A proline lodged between arginines marks an exposed loop of the target, a PadR-type transcription regulator domain from Actinomycetes. A nanobody covers this loop and the neighbouring helices.

Target: MAANANGPKGTPQTVAVLRALLDSSTGEMYGTEICAAAGLASGTIHPILARLEGLGWLDSRWEDINPQERGRPRRRYYSLSTQGAESARVLVEQADERRARLQAMRPGLAGGAI

Starting nanobody: QVQLVESGGGLVQAGGSLRLSCVVSGSDFSGADYGWYRQAPGKQRELVAAISIFGGIEYVDSVKGRFTISKDNAKKTVYLQMNSLKPEDTADYFCNLERGGGRTLDVWGQGTQVTVSS

The predicted pose of the binder on its target:
Amino acid sequence: MAANANGPKGTPQTVAVLRALLDSSTGEMYGTEICAAAGLASGTIHPILARLEGLGWLDSRWEDINPQERGRPRRRYYSLSTQGAESARVLVEQADERRARLQAMRPGLAGGAI
Amino acid sequence: QVQLVESGGGLVQAGGSLRLSCVVSGSDFSGADYGWYRQAPGKQRELVAAISIFGGIEYVDSVKGRFTISKDNAKKTVYLQMNSLKPEDTADYFCNLERGGGRTLDVWGQGTQVTVSS
């Protein structure tokens, strides 16, 4: 389990990014799609993606196309690594448990991200 | 209503330089992918240069080493610096904004004409 001492903090922003990636139907997302799915600005998302990639939780790749032939630029896709997907599920579960405990202390409170 | 307004085009002699500007309004400037495209009379619009949301940059081969794309988040402006201009660079130049690979947002400016005389 590589999510322990050197894993990212389970901040609401990091959890939102990881949840977006875990929920992706194709397993890969553009940077602009991650921002939209997480509901966060690009300036908030970029450092999170960089840290996750540096920890080995996230992989990225450029499309394998010739931009001149396709008439458009290559796009960069992000996906969770095998390690990252396992670690992300743990981190997201822990965040969900914290939220559930707080809601149990204050019944009826509609919870946003903590 | 997202708007892109290009400027900086004009008539220039071969070997000269121009700087194109694309001012963006009505959208989160830093949350998008940007491109410069050009279209000469009777030809298809072609990619020239692109700058992605997190700073990745691409050029087509015919402009590498001569053109530079950049952006200024504070001014909400995308630039194309064009040096060592050739007559074959003559075209209408268009700025493009994309989100979600064009599925969420795909906006074009009206273009700015660049004419390079020999």

Numbering runs sequentially along each chain, without an antibody scheme. Every structure here, and every verdict on binding, comes from computation rather than measurement. Each mutant is built on the baseline, the best design so far, and swaps always name nanobody residues.

## A32I and G56I

A32 in CDR1 grazes target T32, and G56 in CDR2 grazes target W62. The double mutant may well bind far less tightly than the baseline. No reliable pose emerges, so neither swap can be singled out.

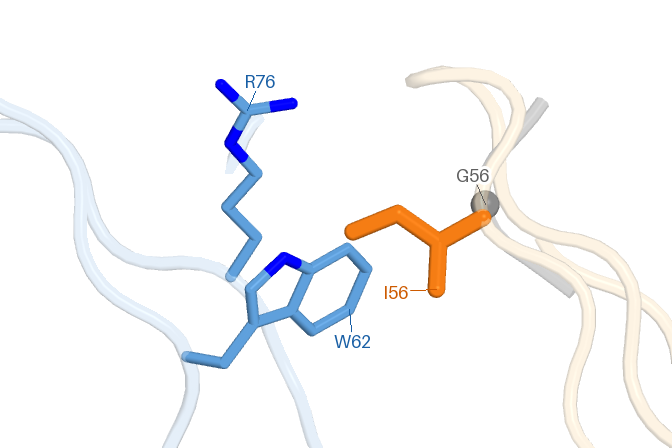
G56I overlaid on the earlier pose near W62 and R76, with the old side chain gray, the new orange and target residues blue. Throughout, dashed lines are the polar contacts of just the one model drawn; only those that persist from model to model count as bonds in the text.

## R99S

R99 in CDR3 only brushes target T32. Against the baseline, R99S is predicted to leave a much poorer binder. The model cannot place it confidently, which so light a contact does not explain.

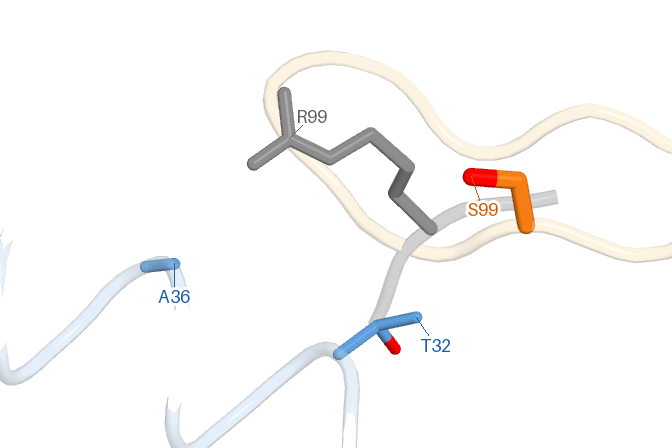
R99S beside target T32 and A36.

## G31D and G101K

CDR1's G31 skims target T32 and S42, while CDR3's G101 makes a backbone hydrogen bond to target R75. With both swaps, the modelled interface binds better. D31 packs against target A41 and hydrogen-bonds to S42, including its backbone. K101 trades the R75 bond for a salt bridge to target E33. Either new polar pairing could be responsible, and both swaps join the baseline.

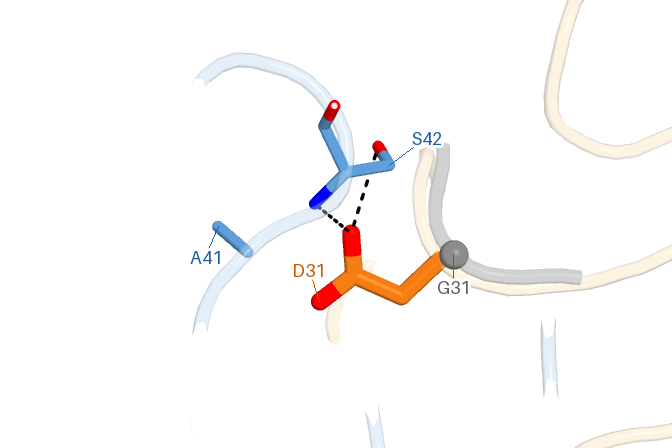
G31D with target A41 and S42.

## S30V and D31Y

S30 and D31 both hydrogen-bond to target S42. After these swaps, the complex is expected to form far less readily. No convincing pose remains, perhaps because valine and tyrosine cannot reproduce the compact polar grip on that serine.

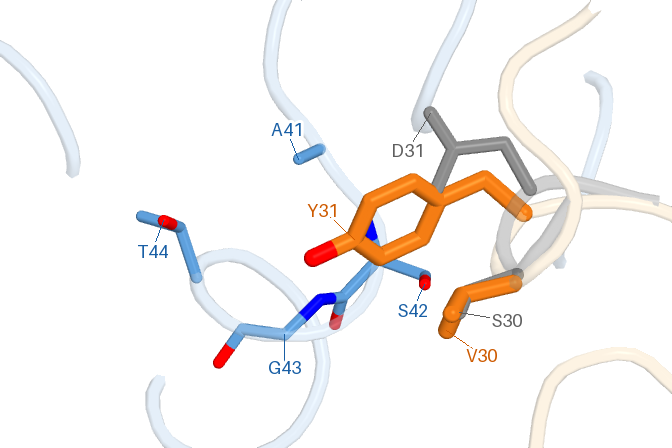
D31Y and S30V overlaid on the earlier pose near target A41 and S42.

## A50L and E98W

A50 in CDR2 rests on target P73, and E98 in CDR3 forms a salt bridge with target R75. This mutant may well bind much more weakly. Its placement is uncertain; crowding at the proline and loss of the charge pair are both plausible causes.

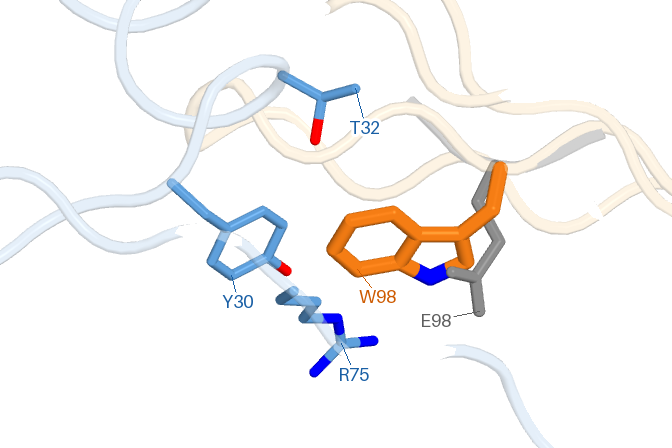
E98W overlaid on the earlier pose near target Y30, T32 and R75.

## D33E

D33 in CDR1 lies at the edge of contact with target T32. D33E is predicted to make a far poorer binder, with no dependable pose. The charge is unchanged, so the extra length may matter, though the contacts do not show why.

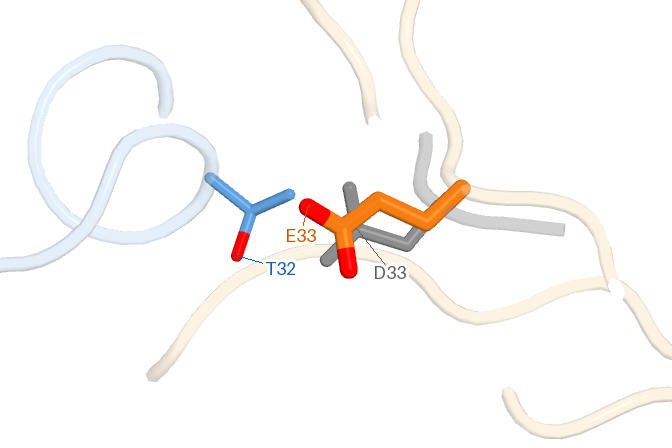
D33E beside target T32.

## F54L

CDR2's F54 nestles among target G31, S42, H46 and L49. With leucine there, the computed interface binds far worse. The pose becomes uncertain, suggesting that a smaller, branched hydrophobe cannot replace the flat ring.

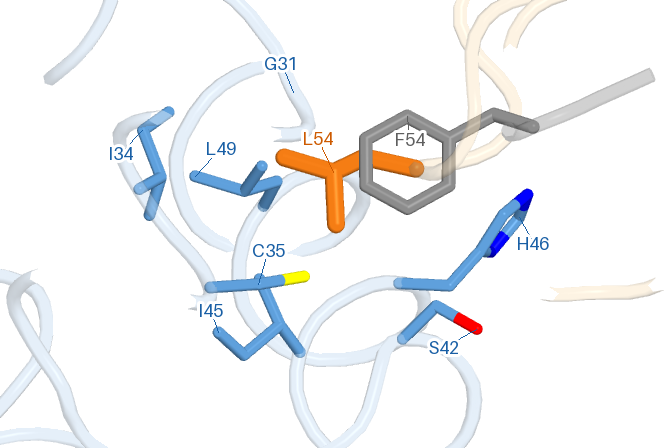
F54L among target G31, S42, H46 and L49.

## A32F

Here A32, which grazes target T32, is swapped alone. The complex is expected to form less readily. F32 still only grazes the threonine, so its bulk seems to buy nothing. Nanobody I53 picks up target C35, but G102 loses a backbone hydrogen bond to target Y30.

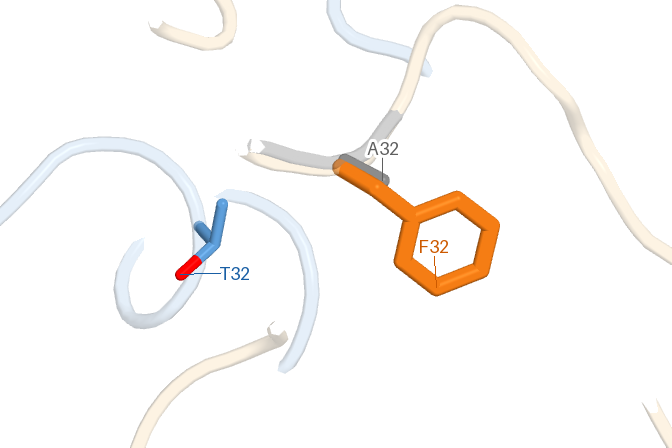
A32F beside target T32.

## E58Y

CDR2's E58 lies against target P67 and P73, and holds R74 through both a salt bridge and a hydrogen bond to its backbone. Taken alone, E58Y may well bind far less tightly. No trustworthy pose is found, probably because neutral tyrosine cannot pair with the arginine as a carboxylate does.

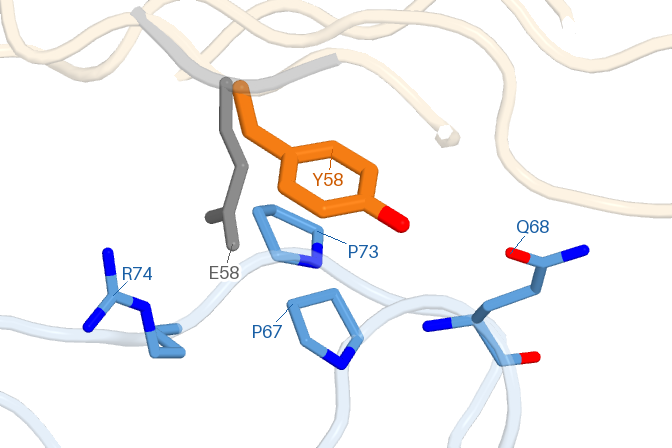
E58Y overlaid on the earlier pose near target P67, P73 and R74.

## A32V and R99H

A32 and R99 each make glancing contact with target T32. Together, the swaps are predicted to leave a much poorer binder. There is no settled pose, and these slight contacts offer no explanation.

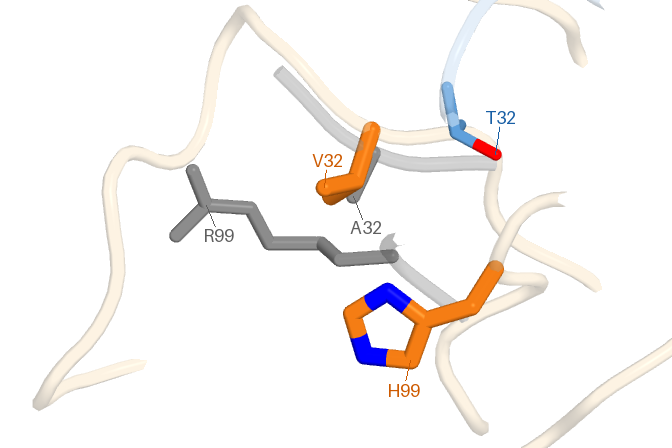
R99H and A32V overlaid on the earlier pose near target T32.

## G56W

In the baseline, G56 has no lasting contact with the target. With tryptophan, the modelled interface binds better. W56 packs against target W62 and R76, where a broad indole suits both an aromatic neighbour and an arginine's flat guanidinium. That packing apparently outweighs the loss of backbone hydrogen bonds from nanobody G100 and G102. The swap is kept.

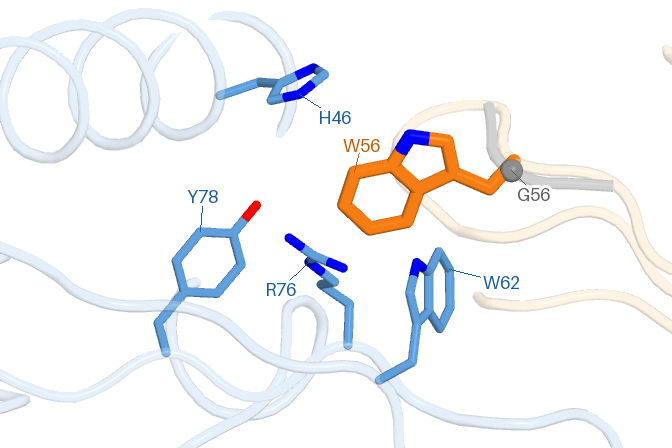
G56W with target W62 and R76.

## I53L and R99S

CDR2's I53 sits against target G31, T32, C35 and S42, while R99 brushes T32. With these swaps, the complex is expected to form more readily, and both carry forward. L53 keeps all those contacts except C35, and S99 still only brushes T32, so the contacts do not explain the gain. R99S fared badly alone in the starting design; its effect may depend on L53 or the intervening swaps.

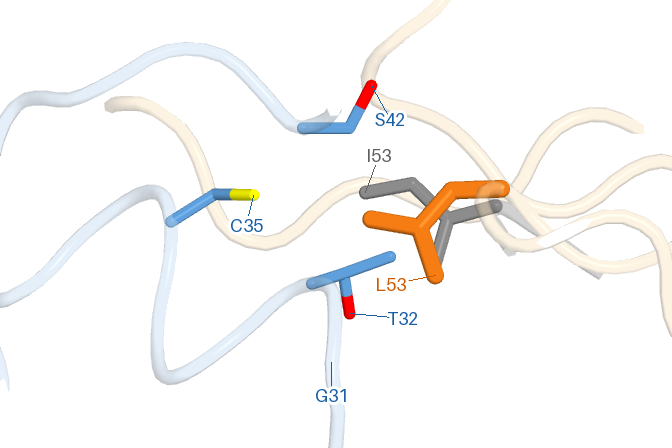
I53L among target G31, T32, C35 and S42.

## S99P and G100N

S99 and G100 both skim target T32, and G100 also skims A36. This mutant may well bind far less tightly than the baseline. It has no reliable pose. Adding proline and removing glycine both restrict the backbone, possibly denying CDR3 the shape it needs.

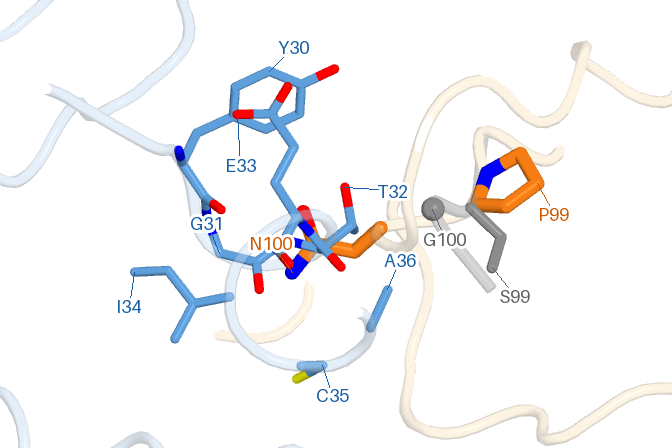
G100N and S99P overlaid on the earlier pose near target T32 and A36.

## W56G and E98F

W56 packs against target W62 and R76, and E98 pairs with target R75. The two swaps are predicted to leave a far poorer binder. G56 hardly reaches W62, F98 shifts onto target R72 and P73, and E58 loses its hydrogen bond to the R74 backbone. New contacts along the loop apparently cannot repay the lost packing and salt bridge.

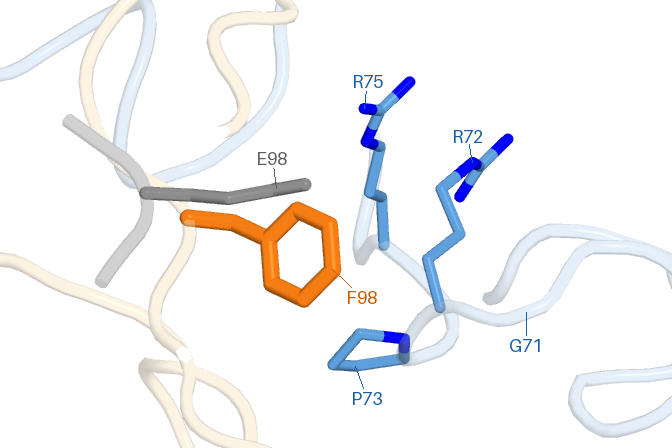
E98F with target G71, R72, P73 and R75.

## F54W and E98D

F54 occupies its niche by target H46 and L49, while E98 holds target R75. For this mutant, the computed interface binds far worse. The nanobody adopts a different pose, with W54 against target K9, G10, L91, Q94 and A95, and D98 paired with target R101. A larger ring or a shorter acid could each spoil the original fit.

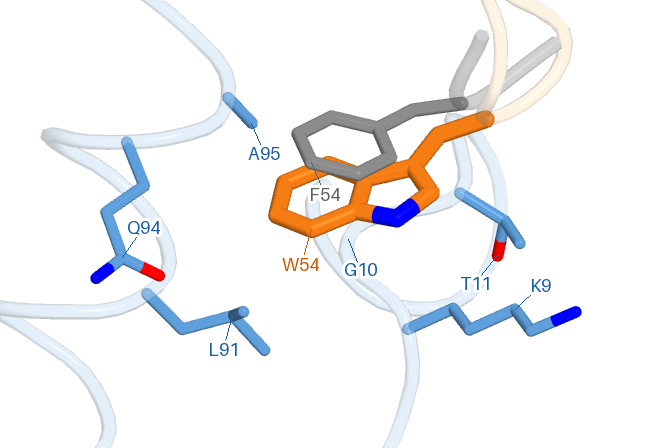
F54W near target K9, G10, L91, Q94 and A95, with the old binder overlaid on the new pose.

## W56G

This time W56, lying against target W62 and R76, is swapped alone. The complex is expected to form much less readily. Glycine makes no lasting contact, which supports the indole's packing as an anchor and means this swap could suffice to explain the loss with W56G and E98F.

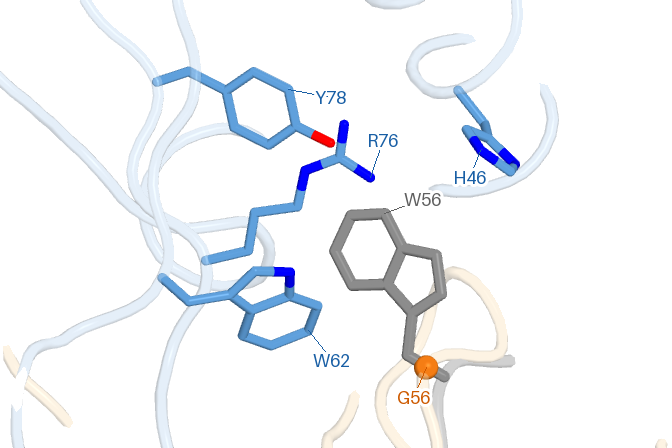
W56G near target W62 and R76.

## F54Y

F54 contacts target G31, S42, H46 and L49. Taken alone, F54Y may well bind far less tightly. The model finds no secure pose. As leucine also fares badly, the niche seems selective for both shape and chemistry, with little tolerance for an added hydroxyl.

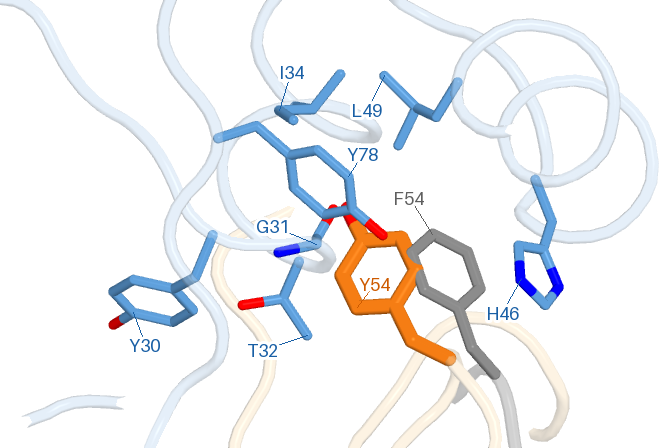
F54Y overlaid on the earlier pose near target G31, H46 and L49.

## What the target wants

The best design carries G31D, I53L, G56W, R99S and G101K. It is predicted to bind far better than the starting nanobody, with a confidently modelled interface.

Final nanobody: QVQLVESGGGLVQAGGSLRLSCVVSGSDFSDADYGWYRQAPGKQRELVAAISLFGWIEYVDSVKGRFTISKDNAKKTVYLQMNSLKPEDTADYFCNLESGKGRTLDVWGQGTQVTVSS

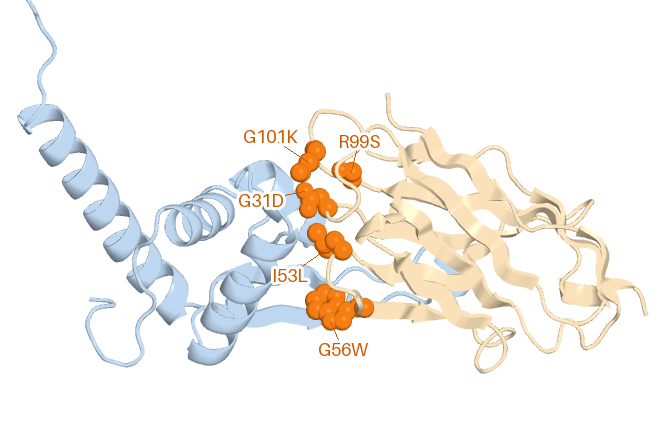
The final complex, with the target pale blue, the nanobody pale orange and side chains that differ from the start as orange spheres.

The predictions favor two aromatic anchors on the nanobody: phenylalanine at 54 against target H46 and L49, and tryptophan at 56 against target W62 and R76. Beside them, leucine at 53 covers target G31, T32 and S42, and small polar S30 and D31 hydrogen-bond to S42.

For the target's basic loop, they favor glutamates at nanobody 58 and 98, paired with R74 and R75, though 98 was never changed alone. Nanobody L47 and A50 lie against target P73, and V60 against Q68. K101 and S99 arrived only with partner swaps, and K101's salt bridge is not among the final contacts, so their own value is uncertain.

They argue against replacing F54 even with close relatives, removing the ring at 56, giving up either glutamate, enlarging A32 or D33, or stiffening CDR3 at 99 and 100. A position that hardly touches this target is not necessarily free to change.